The starting design, an antibody Fv, sat across helices, loops and strands of its target, an AtuA-like ferredoxin-fold domain-containing protein. All structures and binding effects described here came from computational prediction, not measurement.

Target: MNHPVPELSDEETNFSVPLVKLALARSGDKGDQCNIGVIARDKRYLPYIEAALTTDRLKTYFAHLLTPRSDIHRYQLPGMNSLNIVMTHSLGGGGMASLRIDPQGKAIAQQLLSMPVTVSKKLFEQVSGGSQ

Starting design: VH: QVQLVQSGAEVKKPGASVKVSCKASGYDFPIFKAHWVRQAPGQGLEWMGRINFVEGKTKYAPRLQDRVTMTRDTSTSTVYMELSSLRSEDTAVYYCARSRSNMKEMYWGQGTTVTVSS VL: DVVMTQSPLSLPVTLGQPASISCKSSQSLLNKKGNTLLHWFQQRPGQSPRRLIYKVSNRDSGVPDRFSGSGSGTDFTLKISRVEAEDVGVYYCMQSLELPYTFGQGTRLEIK

In silico complex, binder last:
């Protein structure tokens, strides 16, 4: 039995929540690098987290921690609902050297968790039980 | 504030493939839908397909579906359209158009001219 | 495929006068949610297309209020209350109810 072609609309209700509603994060230093591990609270959130945490956006969000030599690398961990962010401070560091002394990067993860992330409202309500 | 920047013009021979990129730049949230629309010289607009940027799911125009592939890279906010087995009638300007989920805003790339000639 | 038919195909207009473009679809564009999926685009000479109106009558951000859309079922109209010089270009209607999405053949608006 043929079904009617479904509506193909760009209409989808999305809204913005801080990343902490979608993920856990921890950070720390290794030499002149900062590492942030991000674990999605539900695996269905991960594509939204990945779409939001672009390298350009991370560079802008953490601009006060980075130098022109800094790079941001993202690593996906398949099957682990997670990604890892590495921010290099370049050889010799600069403004980032002073920030690497801050409690071993804990503030960096907390700053990331405040970042607004757009997610499907329907999905968020389904996973969280609608209590937001 | 959001800007879509497409890759540069291409000249191709029949039977080749072309891959056009479309990168979103700016501070804003991810743009969830991307469409590709082409326009042959002196002609109207033809919708080629769309990709859901977050999930990667695609829908293609049936007459192109065997030759077109749309992909995306979430880390760079970039979508790609690849058209294979090029013919002279594929000569056109290729536009990406990306929208937020709320439907109020649609952004267009500057267009990429693809010329297919022997 | 859903066929979108525009009239007129060429529309010369005097500055400051109104303009009206008709678009007819080969089937109703009403979806199950009660939305009519008919949209209007403008392409100025040498530029990318720009959406003006979505879902019959909703103006996109930054579109002047002299542009308005109306219609239902299969018959739709784009109106410009007072044509200005920057309105020169080609206007397209488009449906997004069924794949493939389809455009009208375009209406070229020119100043006399």
């Amino acid at each position: 039995m043929n079904h009617p072609v479904p509506e193909l609309s760009d209409e989808e209700t999305n809204f913005s929540v801080p990343l902490v509603k979608l993920a856990l994060a921890r950070s720390g230093d290794k030499g002149d690098q900062c590492n942030i591990g991000v674990i999605a609270r539900d695996k269905r959130y991960l594509p939204y987290i990945e779409a939001a945490l672009t390298t350009d956006r991370l560079k802008t969000y953490f601009a006060h921690l980075l130098t022109p030599r800094s790079d941001i690398h993202r690593y996906q961990l398949p099957g682990m609902n997670s990604l890892n962010i590495v921010m290099t401070h370049s050889l010799g560091g600069g403004g980032m050297a002073s920030l690497r002394i801050d409690p071993q990067g804990k503030a960096i993860a907390q700053q990331l968790l405040s970042m607004p992330v757009t997610v499907s409202k329907k999905l968020f309500e389904q996973v969280s039980g609608g209590s937001q | 504030q959001v800007q879509l920047v497409q890759s540069g013009a291409e000249v191709k021979k029949p039977g080749a493939s072309v891959k056009v990129s479309c990168k979103a730049s700016g501070y804003d949230f991810p743009i969830f839908k991307a469409h590709w629309v082409r326009q042959a010289p002196g002609q109207g607009l033809e919708w080629m397909g769309r990709i859901n940027f977050v999930e990667g799911k695609t829908k293609y125009a049936p007459r192109l579906q065997d030759r077109v592939t749309m992909t995306r890279d979430t880390s760079t906010s970039t979508v790609y359209m690849e058209l294979s087995s090029l013919r002279s009638e594929d000569t056109a300007v290729y536009y990406c158009a990306r929208s937020r989920s709320n439907m109020k805003e649609m952004y267009w790339g500057q267009g990429t001219t693809v010329t297919v000639s022997s | 495929d859903v066929v979108m038919t525009q009239s007129p195909l060429s529309l010369p207009v005097t500055l400051g006068q109104p303009a009206s473009i008709s678009c007819k679809s080969s089937q109703s564009l009403l979806n199950k949610k009660g939305n009519t999926l008919l949209h209007w685009f403008q392409q100025r000479p040498g530029q990318s297309p720009r959406r003006l109106i979505y879902k019959v009558s909703n103006r996109d951000s930054g579109v002047p209020d002299r542009f308005s859309g109306s219609g239902s079922g299969t018959d739709f109209t784009l109106k410009i209350s007072r044509v200005e010089a920057e309105d020169v270009g080609v206007y397209y209607c488009m449906q997004s109810l069924e794949l493939p999405y389809t455009f009208g053949q375009g209406t070229r608006l020119e100043i006399k």

Numbering is sequential along each chain; H: and L: mark the binder's heavy and light chains, and target residues have no prefix. Hydrophobic residues of CDR-H1 and CDR-H2 covered P47, Y48, A51 and A52, while the heavy framework met T55, D56 and R74. CDR-H3 and the light chain lay along the acidic stretch from E7 to N14.

In the first variant, H:V54->T sharply lowered predicted binding. The CDR-H2 valine had rested against P47 and Y48, whereas the threonine variant could not be placed reliably. As the side chains are similar in shape, a hydroxyl probably suited this nonpolar patch poorly.

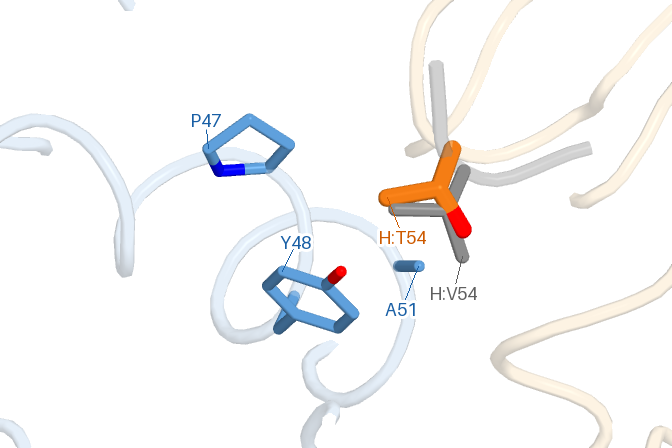
H:V54->T near P47, Y48 and A51, with the old side chain gray, the new one orange and target residues blue. Each close-up shows one of several predicted models, with close polar atoms joined by dashes; the description keeps to bonds found in a majority of the models.

Binding was next modelled for H:F29->D with H:E55->G, and the result was a gain over the parent, the best design so far. In CDR-H1, position 29 moved from R57 and P116 to T118, while position 55 in CDR-H2 traded a glancing contact with Y48 for others with V5 and P47. The binder shifted, and H:I31 replaced H:F32 against Y48 and T118. Neither substitution could be credited alone, and both were carried forward.

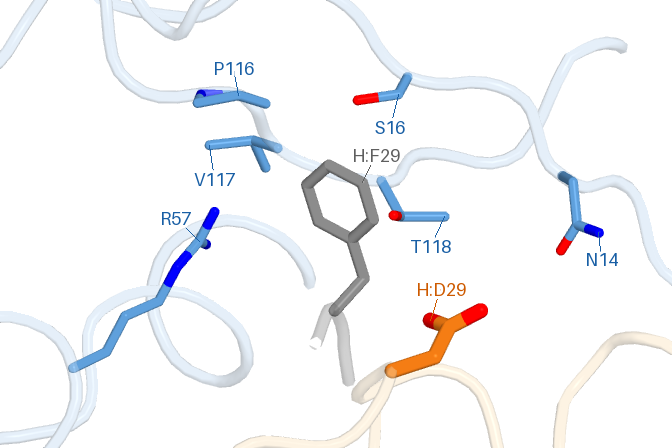
H:F29->D beside R57, P116 and T118.

Predicted affinity after H:D29->Y with H:G55->P was reduced. Tyrosine still lay against T118, but proline made no lasting contact, and the shifted binder lost the salt bridge from H:K57 to E7. Either added bulk or a stiffer CDR-H2 may have been responsible.

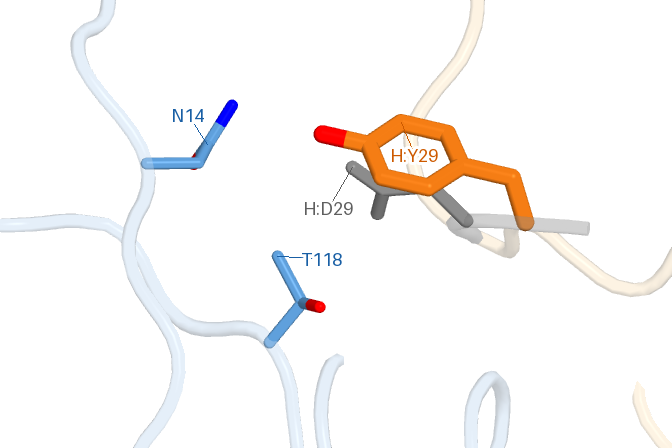
H:D29->Y beside N14 and T118.

The H:K33->M substitution was about neutral for predicted affinity and was not kept. Both side chains only grazed L8 from CDR-H1. New packing by H:P30 and H:F32 may have offset that lost by H:I31.

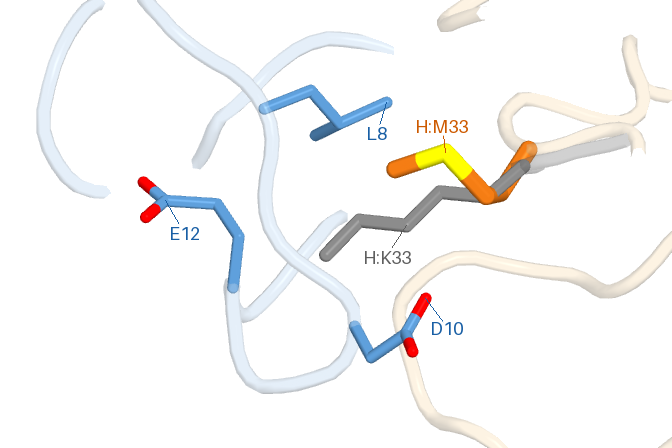
H:K33->M near L8, D10 and E12.

What H:D28->E, H:K33->M, L:D60->A and L:S96->R produced together was tighter predicted binding. In a shifted pose, the CDR-L3 arginine formed a salt bridge with D10, where serine had made no stable contact. H:E28 brushed R57, H:M33 brushed L8 through D10, and L:A60 stayed out of contact. Charge pairing with the acidic loop was a plausible cause, though not isolated, and this variant became the parent.

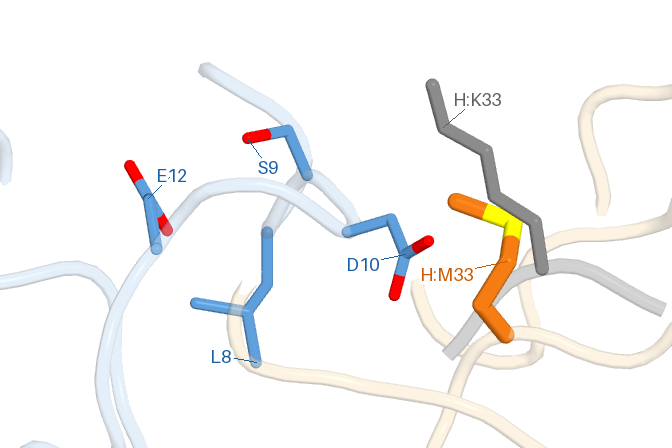
H:K33->M near L8, S9, D10 and E12.

Here H:S101->R with L:R96->K lowered predicted binding. Lysine preserved the bridge to D10, but CDR-H3 lost its backbone hydrogen bonds from position 101 to D10 and E12, and from H:N102 to D10. Extra positive charge apparently could not replace close backbone pairing.

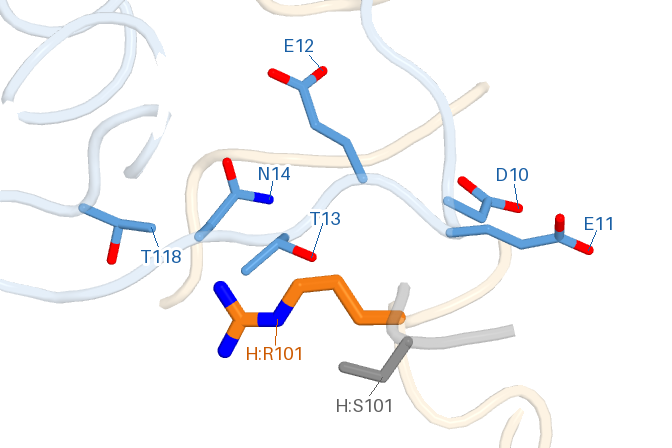
H:S101->R near D10, E12, N14 and T118.

For H:G56->A, the computed result was a loss of binding relative to the parent. Neither residue engaged the target, although H:S101 lost its backbone bond to E12. Local contacts offered no explanation; CDR-H2 may have needed glycine's conformational freedom.

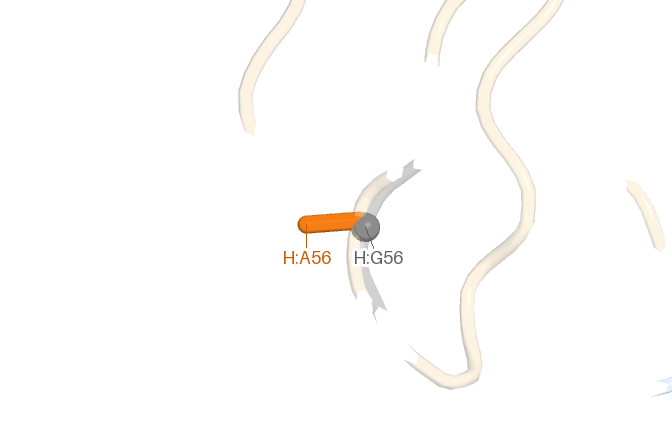
H:G56->A, with no target residue close enough to be drawn.

Modelled affinity after H:I31->M, H:F32->K, H:M33->Y and H:S99->E was greatly reduced. Phenylalanine had packed against L8, A51, A52 and T118, whereas lysine bonded only to the S9 backbone. Positions 31 and 33 still made little or no contact. In CDR-H3, glutamate forfeited serine's hydrogen bond to D10, possibly through charge repulsion, and the binder moved.

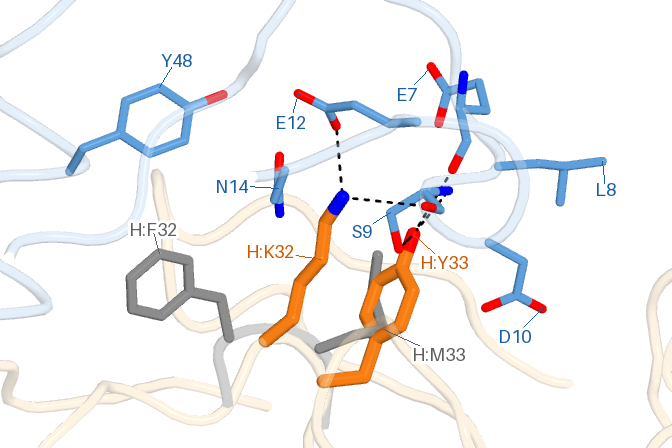
H:F32->K and H:M33->Y near E7, L8, S9 and D10.

The substitutions H:E28->D, H:D29->F, H:G55->E and L:R96->S, all reversions, greatly reduced predicted affinity. In the parent, H:D29 had hydrogen-bonded to S16 and T118 and formed a salt bridge with R57; phenylalanine instead lay against A51 in an altered pose. The light-chain bridge to D10 also vanished. These polar losses probably mattered more than the faint contacts lost at positions 28 and 55.

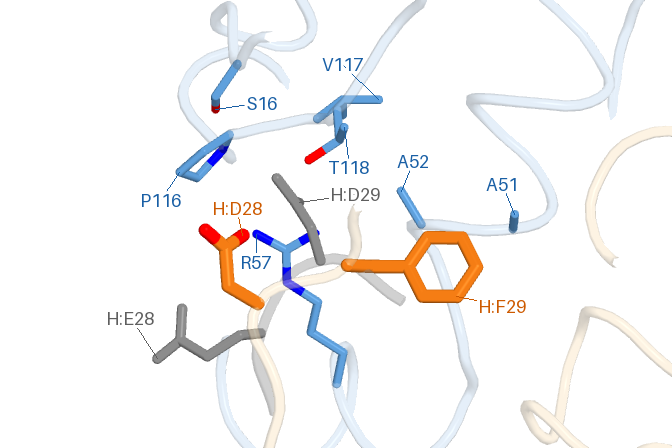
H:D29->F and H:E28->D near S16, A51, R57 and T118.

What H:E28->D, H:D29->S, H:S99->T and L:R96->S produced was much weaker modelled binding. The binder shifted, and H:S29, lacking the charge to pair with R57, merely skimmed N14 and T118. D10 lost its partners at both H:99 and L:96, again suggesting that this aspartate was an anchor.

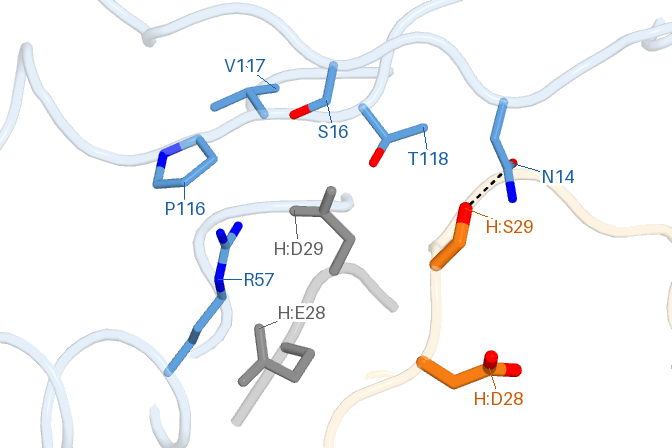
H:D29->S and H:E28->D near N14, R57 and T118.

On its own, H:F32->R lowered predicted binding. Arginine retained L8 and T118 and added contact with Y48 and a hydrogen bond to the T118 backbone, but it left A51 and A52, while H:S101 lost its bond to D10. A long, charged side chain may have fitted this largely nonpolar site poorly.

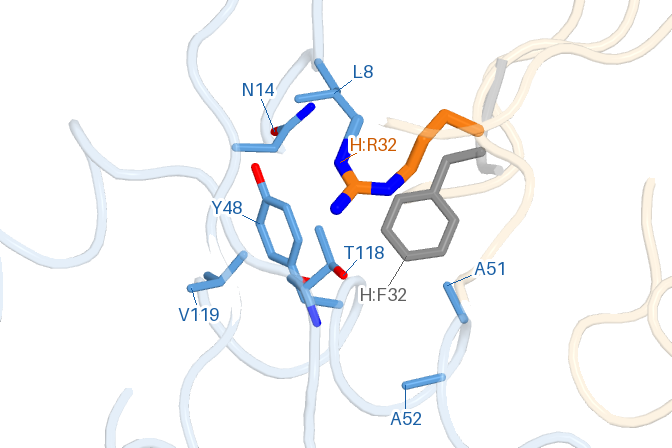
H:F32->R among L8, Y48, A51, A52 and T118.

Binding was then computed for H:F32->H with H:N102->R, and it fell below that of the parent. Histidine held only L8, and arginine exchanged asparagine's contacts with D10 and E11 for a light touch on N14. H:S101 lost its backbone bonds too, so a loosened CDR-H3 could have accounted for the decline.

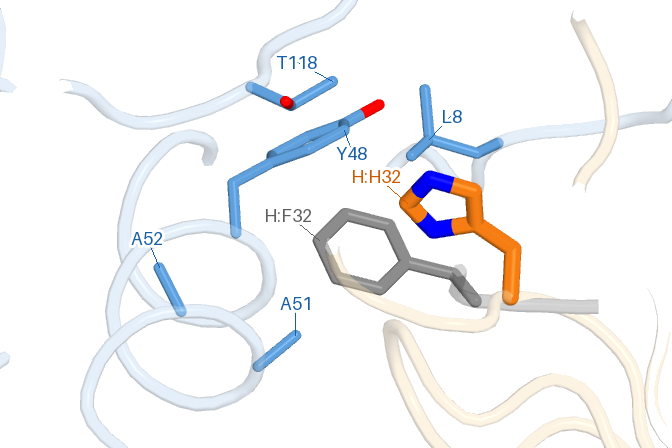
H:F32->H near L8, A51, A52 and T118.

Expected affinity after H:N102->Q was essentially unchanged, and the parent was retained. Glutamine preserved the backbone bond to D10 and the packing against E11; its added hydrogen bond to the E11 backbone brought no evident benefit.

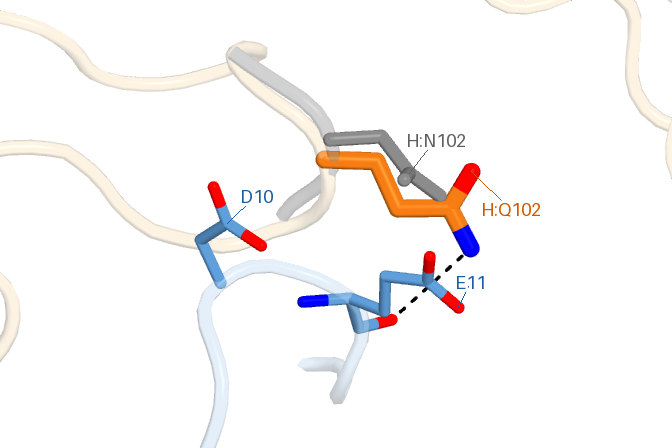
H:N102->Q beside D10 and E11.

The substitutions H:E28->D, H:D29->F, H:F32->I and H:M33->L reduced computed affinity. H:F29 replaced aspartate's polar bonds with packing against A52, R57, V117 and T118, while H:I32 kept only T118 and positions 28 and 33 remained peripheral. The new packing apparently did not compensate for lost hydrogen bonds, including those from H:N52 and H:S101 to the acidic loop.

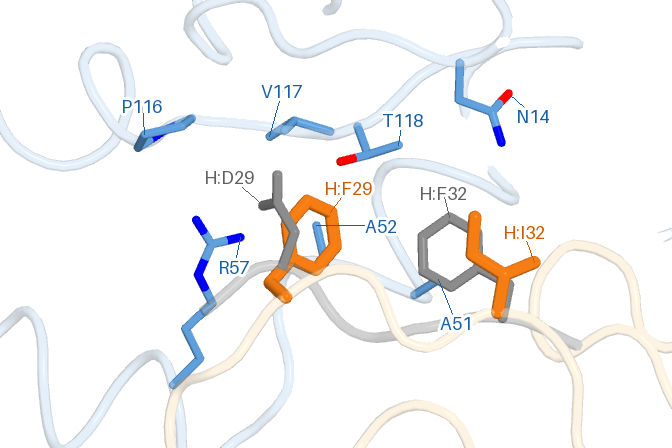
H:D29->F and H:F32->I near A52, R57, V117 and T118.

What H:F32->P produced was tighter predicted binding, and it was kept. Proline contacted only L8, but H:P30 moved from A52 to T118, H:F53 settled against A51, and H:N52 gained a hydrogen bond to E7, although bonds from H:S101 to E12 and L:N31 to E11 were lost. Proline's constrained backbone may have positioned its neighbours in a way the other residues tried there could not.

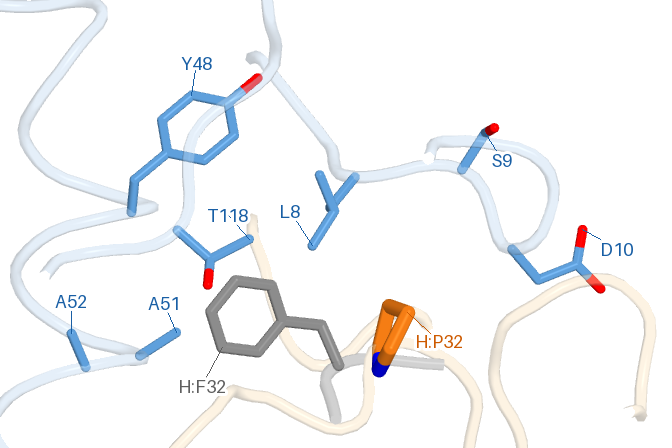
H:F32->P near L8, A51, A52 and T118.

This last variant was the best overall, with predicted binding far better than at the start. It carried H:D28->E, H:F29->D, H:F32->P, H:K33->M, H:E55->G, L:D60->A and L:S96->R.

Final design: VH: QVQLVQSGAEVKKPGASVKVSCKASGYEDPIPMAHWVRQAPGQGLEWMGRINFVGGKTKYAPRLQDRVTMTRDTSTSTVYMELSSLRSEDTAVYYCARSRSNMKEMYWGQGTTVTVSS VL: DVVMTQSPLSLPVTLGQPASISCKSSQSLLNKKGNTLLHWFQQRPGQSPRRLIYKVSNRASGVPDRFSGSGSGTDFTLKISRVEAEDVGVYYCMQRLELPYTFGQGTRLEIK

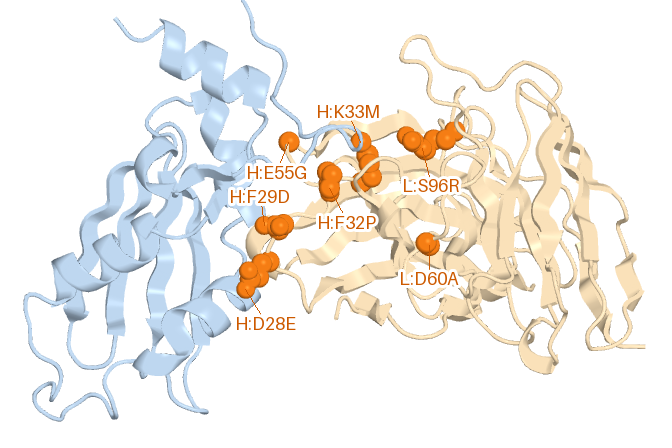
The final complex, with the target pale blue, the binder pale orange and side chains that differ from the start as orange spheres.

Overall, the predictions favored a binder that held both the acidic loop and the nonpolar helical patch. The loop was met by positive side chains (H:K57 with E7, L:R96 with D10, L:K33 with E11), by hydrogen bonds from H:N52, and by backbone pairing with D10 through neutral, polar residues at H:101 and H:102. The patch suited hydrophobic H:F53 and H:V54, flanked by framework contacts from H:K23, H:T74 and H:S75. Proline was preferred at H:32 and glycine at H:56. Aspartate at H:29 and glycine at H:55 were supported only in combination with other changes, and neither was a main contact in the final model. The predictions argued against threonine at H:54 and arginine at H:32 and, less directly, against arginine at H:101 or H:102, aromatic residues at H:29, and removing the partners of D10.